Researcher: The target is a SET domain-containing protein from a Saprospiraceae bacterium: MSSTSMAYDFTEVRESGIHGLGVFAKVDIPKGTIWWKGEADKNVLLLNRDQYHNFLLSDHAPLKAHFWDVLATYSYYAPQVDALVLCLDNVRYVNHCKSPNSHTPIDAFPLVSVALRDIKQGEEIVEDYDEYLFCPWAEELDKMRWPT

The starting design is a 75-residue minibinder: DDDDDDDDEEDLLAELKELLDKLKKMSVKEDPLADFIFNIFKSISGDDEDVDPDFVQFLIRFVKKILSLQEEEER

Predicted complex (target, then binder):
């Protein structure tokens, strides 16, 4: 098993028929399997409200533009820790689908991904991005991720 | 030697550069996270303006995690 990210035991990254790169099962993943865990000392970075303010709302405008794009693409809000979770491993390439086969139970265990059904080897893993929550202190970032 | 102030900022930037050089040697394909950090480093190291050392430490942790993940992915 991988010591830095368990997702490497279950998945690989390939070109997706949905969008860009995607995450694909490299073994069968039974329903209910936790195939990803976010761990702050290993495969994710947590960014709290003070860090968001200091790093993104400071006077360093050129850095803001680059950081906004990375957070909009690869992060989600975890309310239990009141932080943005920036994903650094394979999971950052998981694509959106309204018929998902994986999800993060954001209200209970916000730092895991769980198979919603049996996922066959070679099948792309997808989640419904609309199940994620707005970050209450990052309105500008939320607008980038869920434009109206 | 406990150097303070501006010397600490230079030490952090030097550490970040060493880590980015290592990541560049290890990466076979473009990685948007690595490209992002490299572009930020160019911006902050070229100016001689003060840079928030907490931000540089955050970037160092960022690169260290990417390096660790890249090493495991290549196995």
């Amino acid at each position: 098993m991988s010591s830095t990210s368990m997702a490497y035991d279950f998945t690989e990254v390939r070109e997706s028929g949905i969008h860009g790169l995607g995450v694909f099962a490299k073994v069968d993943i039974p329903k209910g399997t936790i195939w990803w865990k976010g761990e702050a000392d290993k495969n994710v970075l947590l960014l709290n409200r003070d860090q968001y303010h200091n790093f993104l709302l400071s006077d360093h405008a050129p850095l803001k533009a680059h950081f906004w794009d990375v957070l909009a693409t690869y992060s989600y809000y975890a309310p239990q820790v009141d932080a943005l979770v920036l994903c650094l491993d394979n999971v950052r390439y998981v694509n959106h689908c309204k018929s998902p086969n994986s999800h993060t139970p954001i209200d209970a265990f916000p730092l895991v991904s769980v198979a919603l059904r049996d996922i066959k080897q070679g099948e792309e893993i997808v989640e419904d991005y609309d199940e994620y929550l707005f970050c209450p202190w990052a309105e500008e970032l939320d607008k980038m991720r869920w434009p109206t | 030697d406990d150097d303070d102030d501006d010397d600490d900022e230079e030490d952090l930037l030097a550490e970040l550069k060493e880590l980015l050089d290592k990541l560049k040697k290890m990466s076979v394909k473009e990685d948007p996270l690595a490209d992002f950090i490299f572009n930020i480093f160019k911006s902050i190291s070229g100016d001689d303006e003060d840079v928030d050392p907490d931000f540089v430490q955050f970037l160092i942790r960022f690169v260290k995690k990417i390096l660790s993940l890249q090493e495991e992915e290549e196995r």

How does it sit on the target?

Modeller: The structures and effects discussed here are a model's predictions, plausible but unverified by measurement. The binder's third helix lays Phe55, Phe58 and Phe62 along a hydrophobic surface that includes target Leu45, Phe67 and Leu88. It continues through Lys65 and Leu69 to Glu72, which hydrogen-bonds to the target's N-terminus. The second helix contributes Leu33, Phe36 and Ile40, and the preceding loop's Asp31 forms a salt bridge with target Arg92.

Researcher: Tell me plainly whether the binder mutation Ile40Ser helps or harms binding.

Modeller: It is predicted to help. Serine touches target Leu63 just as isoleucine does, while binder Ile66 gains target Leu88 and binder Glu73 loses target Tyr8. These contacts offer no clear explanation. The variant becomes the parent sequence, the best so far, on which trials build.

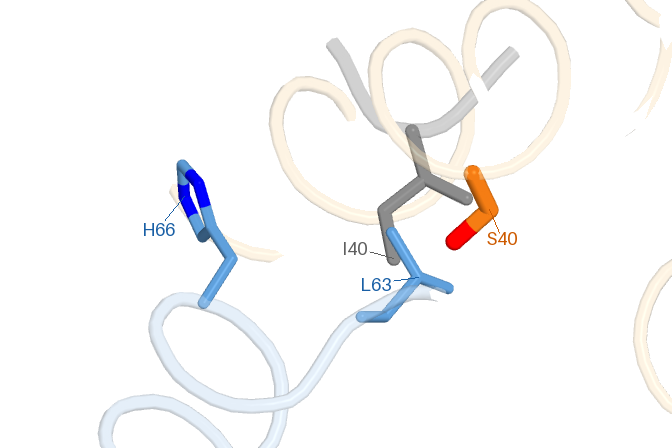
Ile40Ser near target Leu63 and His66, with the old side chain gray, the new one orange and target residues blue. In every panel, a dashed line is a polar contact in that particular model; only those that persist from model to model count as bonds in the text.

Researcher: Would Phe36Met, Phe55Ile and Glu72Ser compromise the binder's hold?

Modeller: Yes, severely, by the prediction. No reliable pose emerges. Both phenylalanines normally cover hydrophobic target surface, and the glutamate hydrogen-bonds to target Ser3 and Thr4, so any of these losses could matter.

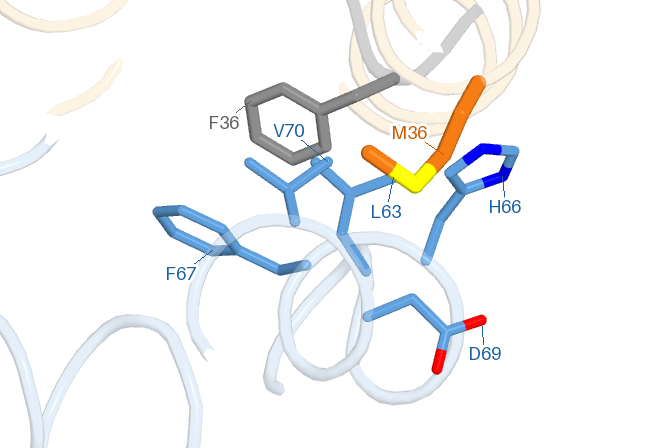
Phe36Met, overlaid on the earlier design's pose, near target His66, Phe67 and Val70.

Researcher: Should I expect Ser43Glu to boost binding?

Modeller: Yes, a boost is predicted, and the mutation is kept. This second-helix serine hydrogen-bonds to the backbone of target Pro62 and rests against Leu63, whereas glutamate only grazes Pro62. The contacts don't explain the gain.

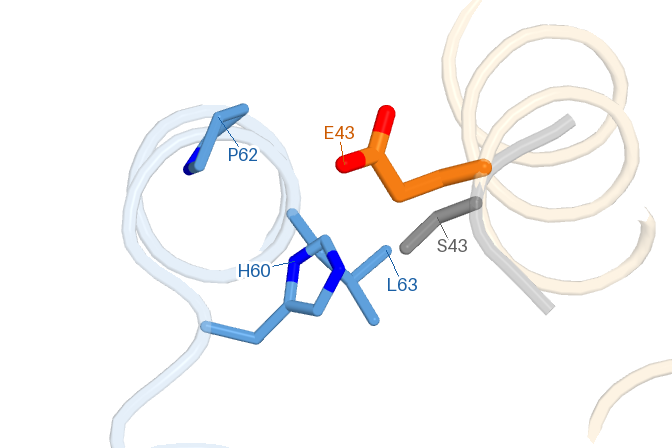
Ser43Glu beside target His60, Pro62 and Leu63.

Researcher: Does a variant with Asp31Lys, Phe62Leu and Leu69Asn bind more tightly than the parent sequence?

Modeller: No, predicted binding is far weaker, and the binder cannot be placed with confidence. Lysine may repel target Arg92, leucine offers less surface than phenylalanine, and asparagine brings a polar group toward target Tyr8 and Leu88. The trial doesn't separate these possibilities.

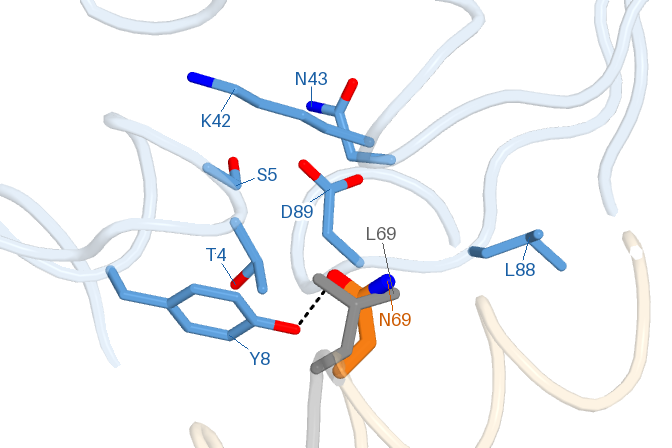
Leu69Asn among target Thr4, Tyr8, Asn43 and Leu88.

Researcher: Do Asp1Ser, Phe62Met and Ser68Arg help or harm?

Modeller: They help in the prediction, and all enter the parent sequence. Methionine keeps target Leu45 and Leu88 but gives up Leu86. Arginine lies against target Thr4, which the shorter serine hardly reaches, and binder position 1 has no lasting contact either way. No single mutation can take the credit.

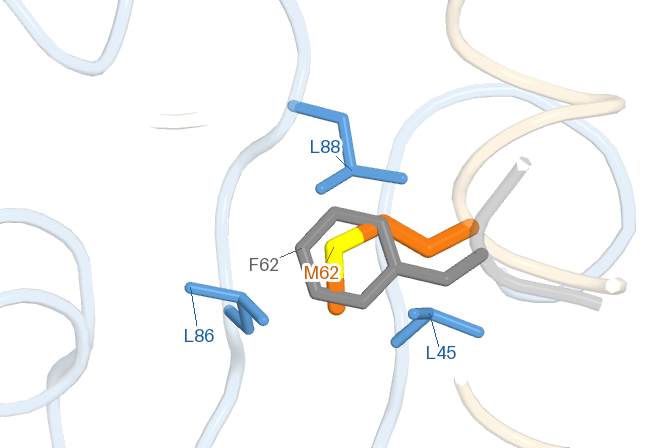
Phe62Met beside target Leu45, Leu86 and Leu88.

Researcher: Would Arg68His loosen the hold?

Modeller: Unlikely; the modelled hold is about the same, and arginine stays. Histidine only brushes target Thr4, suggesting that arginine's fuller contact there contributes little.

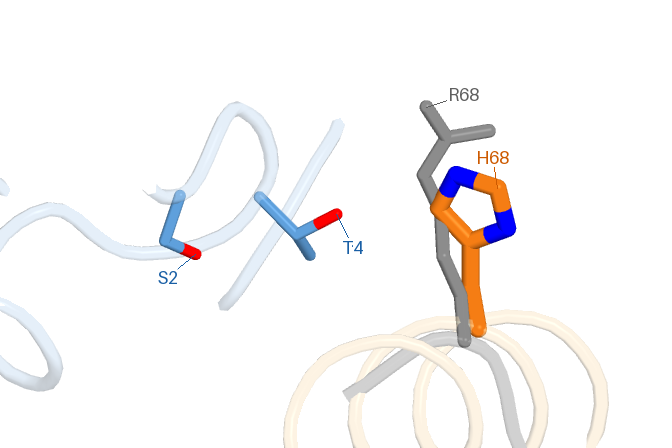
Arg68His near target Ser2 and Thr4.

Researcher: Should I expect a boost from Leu69Ala?

Modeller: No, expect a decline. Leucine nestles among target Thr4, Tyr8, Asn43, Leu88 and Asp89, while alanine just skims part of that site. Its methyl group probably leaves the space underfilled.

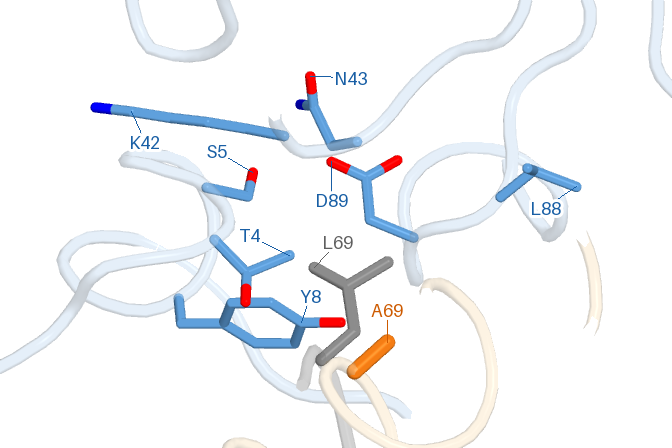
Leu69Ala among target Thr4, Tyr8, Asn43, Leu88 and Asp89.

Researcher: Is binding tighter with Asp31Gln, Arg68Asn and Leu69Val?

Modeller: No, it is computed to be much weaker. Neutral glutamine loses the salt bridge to target Arg92, and the shorter valine retains only target Leu88 and Asp89. Asparagine still meets target Thr4, making the other mutations likelier causes.

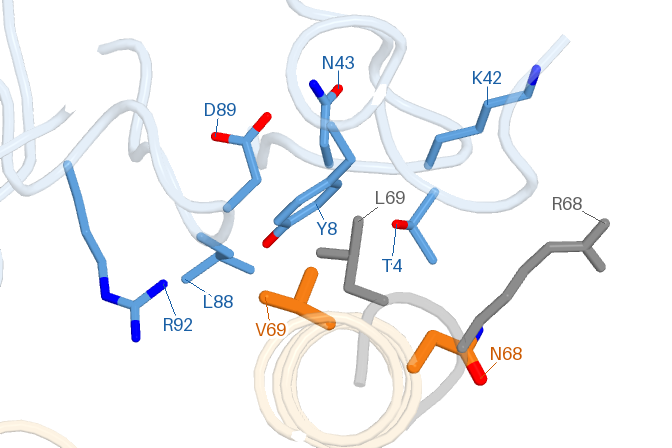
Leu69Val and Arg68Asn near target Thr4, Tyr8, Leu88 and Asp89.

Researcher: Does Glu73Ser help or harm?

Modeller: Neither, really, as modelled, so it isn't kept. Both side chains touch target Tyr8, and the negative charge near this end of the third helix seems dispensable.

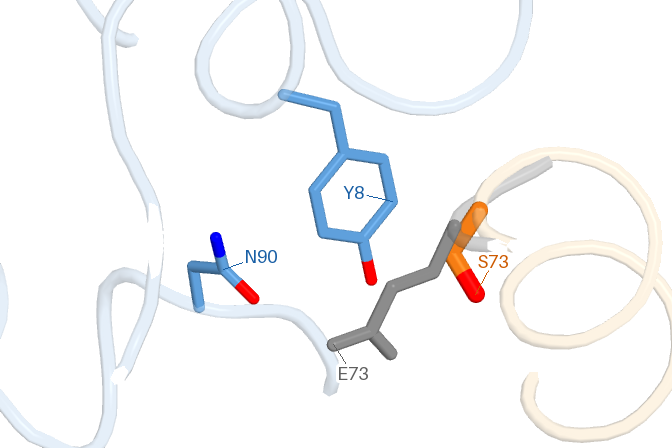
Glu73Ser beside target Tyr8 and Asn90.

Researcher: Would Asp31Phe, Glu43Phe and Phe58Trp compromise the hold?

Modeller: Yes, a weaker hold is predicted. Tryptophan adds target Leu86 and a hydrogen bond to the target's Leu46 backbone, and binder Phe43 reaches target His60 and Leu63. However, the salt bridge with target Arg92 shifts from binder position 31 to Glu30, and binder Leu33 loses target Tyr74, Leu88 and Arg92. That disruption may outweigh the additions.

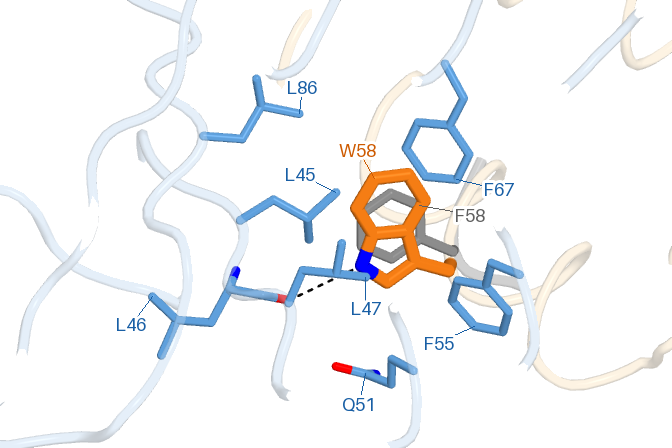
Phe58Trp among target Leu45, Leu46, Leu47, Phe55 and Phe67.

Researcher: Should I expect Phe58His, Arg61Glu and Leu69Ala to improve binding?

Modeller: No, expect a steep decline. There is no dependable pose to interpret. Leu69Ala is already unfavorable alone, and polar histidine probably suits the target's leucines and phenylalanines poorly. Glutamate replaces an arginine that only grazes target Leu45, and its share is unknown.

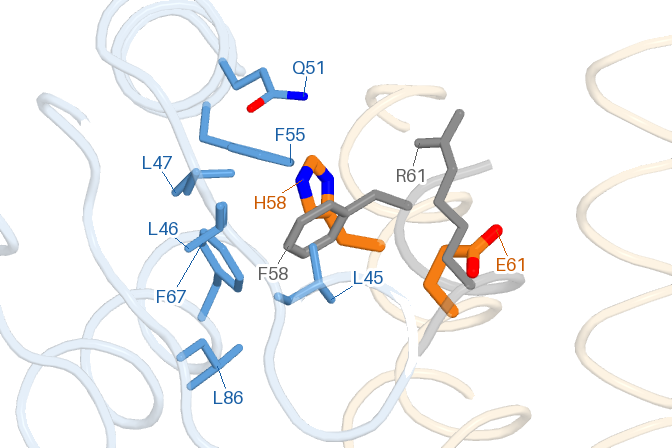
Phe58His and Arg61Glu near target Leu45, Leu47, Phe55 and Phe67.

Researcher: Does the variant with Arg61Ser, Ile66Leu and Glu73Gln bind more tightly?

Modeller: Yes, it is predicted to, and it becomes the parent sequence. Glutamine keeps the contact with target Tyr8 and adds a hydrogen bond to it. Leucine makes light contact with target Leu88, while serine, like arginine, just brushes target Leu45. Binder Ile44 and Phe55 also gain target Pro62, so the benefit may have several sources.

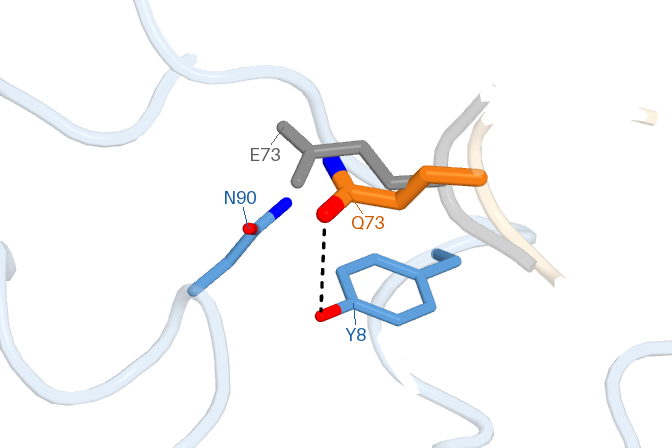
Glu73Gln beside target Tyr8 and Asn90.

Researcher: Plainly, do Met62Phe, Leu69Ser and Gln73Asn help or harm?

Modeller: They harm predicted binding greatly. Phenylalanine regains target Leu86, and asparagine hydrogen-bonds to target Asn90 instead of Tyr8. Serine bonds to target Tyr8 but loses leucine's broad packing, probably a poor exchange given the result with alanine.

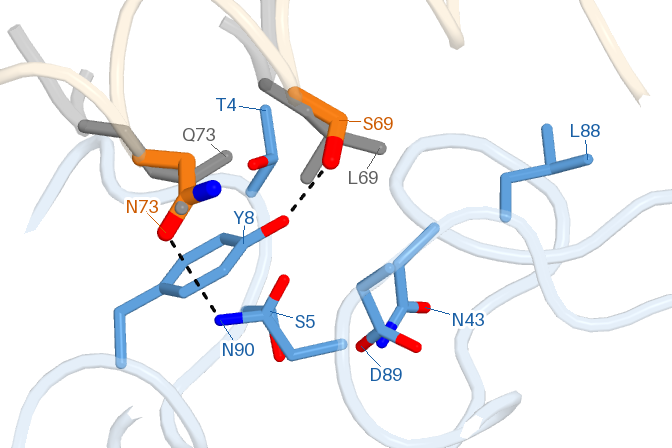
Leu69Ser and Gln73Asn near target Tyr8, Leu88 and Asn90.

Researcher: Would Asp31Tyr, Ser40Met and Phe55Tyr weaken the hold?

Modeller: Yes, that is the prediction. Binder Tyr31 makes no stable contact, again leaving target Arg92 to binder Glu30. Methionine meets target Lys64, and binder Tyr55 keeps target Phe55 and Phe67 but loses Pro62. The substitute salt bridge may be inadequate, or the added hydroxyl may suit that hydrophobic patch poorly.

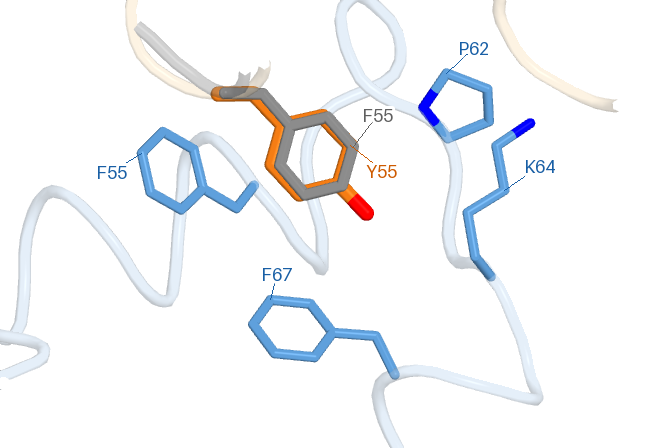
Binder Phe55Tyr near target Phe55, Pro62, Lys64 and Phe67.

Researcher: Should I expect a boost from Lys65Phe, Leu66Val and Gln73Glu?

Modeller: No, expect a large drop. Phenylalanine cannot make lysine's hydrogen bond to the backbone of target Ala40, and it loses target Lys42 and Val44. Valine falls away from target Leu88, and glutamate leaves target Tyr8. The losses may compound along the third helix.

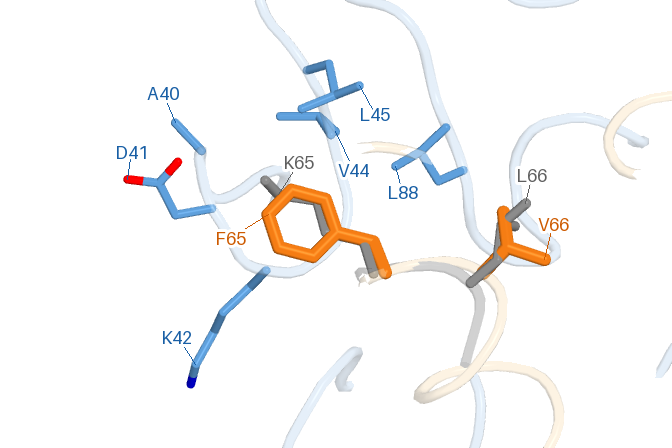
Lys65Phe and Leu66Val near target Ala40, Val44, Leu45 and Leu88.

Researcher: Does the Lys65Ile variant bind more tightly than the parent sequence?

Modeller: No, computed binding is essentially unchanged, so lysine stays. Isoleucine also lacks the bond to target Ala40, but still lies against target Asp41, Lys42, Leu45 and Leu88. Lysine's hydrocarbon stretch may therefore matter more than its charged tip.

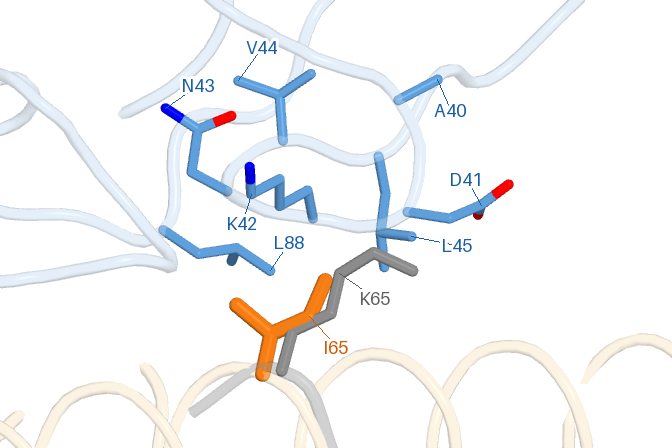
Lys65Ile among target Ala40, Asp41, Lys42, Leu45 and Leu88.

Researcher: Do Met26Ile, Phe36Ile and Asp48Glu help or harm?

Modeller: They are predicted to harm. Binder loop positions 26 and 48 have no lasting target contact before or after. Binder Ile36 keeps target His66 and Val70 but loses Phe67, so lost aromatic packing is a plausible cause, though it isn't isolated.

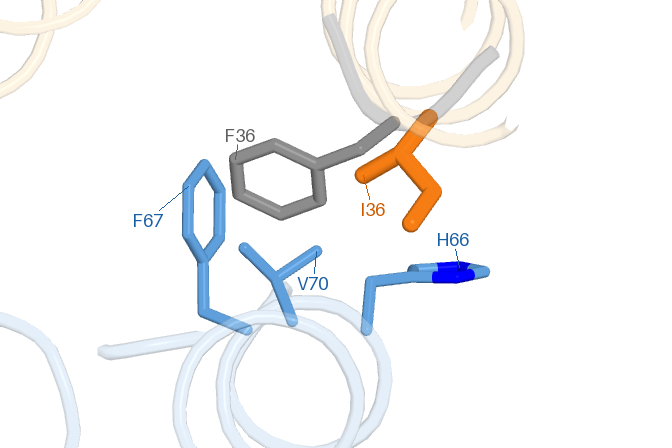
Phe36Ile beside target His66, Phe67 and Val70.

Researcher: Would Leu33Met, Phe58Tyr and Gln73Met compromise the hold?

Modeller: Yes, the modelled hold weakens. Binder Met33 adds target Leu86, and tyrosine hydrogen-bonds to the backbone of target Leu46, but binder Met73 loses the bond to target Tyr8. That loss, methionine's flexibility or the cost of burying a hydroxyl could be responsible.

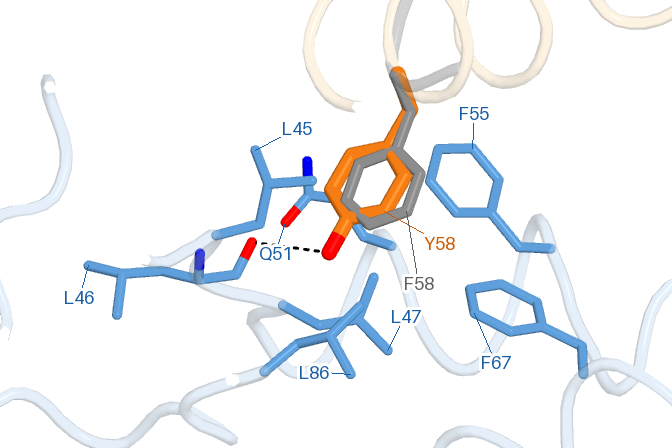
Phe58Tyr among target Leu45, Leu46, Leu47, Phe55 and Phe67.

Researcher: Should I expect Lys29Glu, Asn39Asp and Lys65Ile to boost binding?

Modeller: No, expect about the same binding, and the parent sequence stands. Binder position 29 stays off the interface. Aspartate gains a hydrogen bond to target His66, while isoleucine again gives up the one to target Ala40. Since Lys65Ile is neutral alone, the new bond appears to add little.

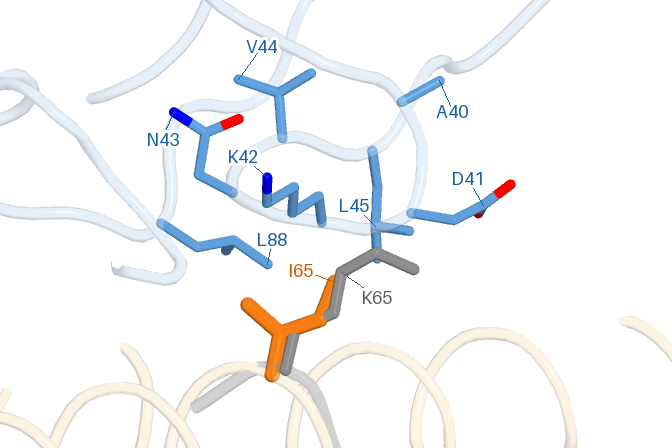
Lys65Ile near target Ala40, Lys42, Val44 and Leu88.

Researcher: Which design is best overall?

Modeller: The one carrying Asp1Ser, Ile40Ser, Ser43Glu, Arg61Ser, Phe62Met, Ile66Leu, Ser68Arg and Glu73Gln. It is predicted to bind far better than the start, with a confidently modelled interface.

Its sequence is: SDDDDDDDEEDLLAELKELLDKLKKMSVKEDPLADFIFNSFKEISGDDEDVDPDFVQFLISMVKKLLRLQEEQER

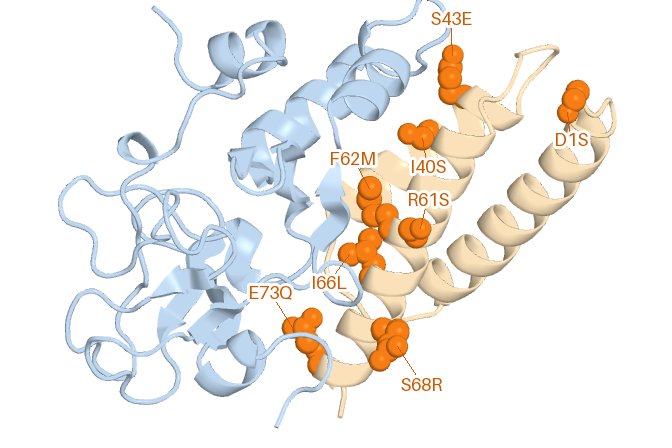
The final complex, with the target pale blue, the binder pale orange and side chains that differ from the start as orange spheres.

Researcher: What does this target want from a binder?

Modeller: The predictions favor hydrophobic packing from the second and third helices. The clearest case is binder Leu69, which fills the site by target Tyr8 and Leu88; every variant with a smaller or polar residue there fares worse. Combined mutations suggest keeping binder Phe36, Phe55 and Phe58 around target Phe67, and binder Leu33 against target Tyr74. Methionine serves at binder position 62, and either lysine or isoleucine at 65, both beside target Leu45.

Among polar contacts, the favored design pairs binder Asp31 with target Arg92, binder Glu72 with the target's N-terminus, and binder Gln73 with target Tyr8, although no trial isolates these bonds. The predictions argue against shrinking the hydrophobic anchors, removing the negative charge at binder position 31, or sacrificing packing for an extra hydrogen bond.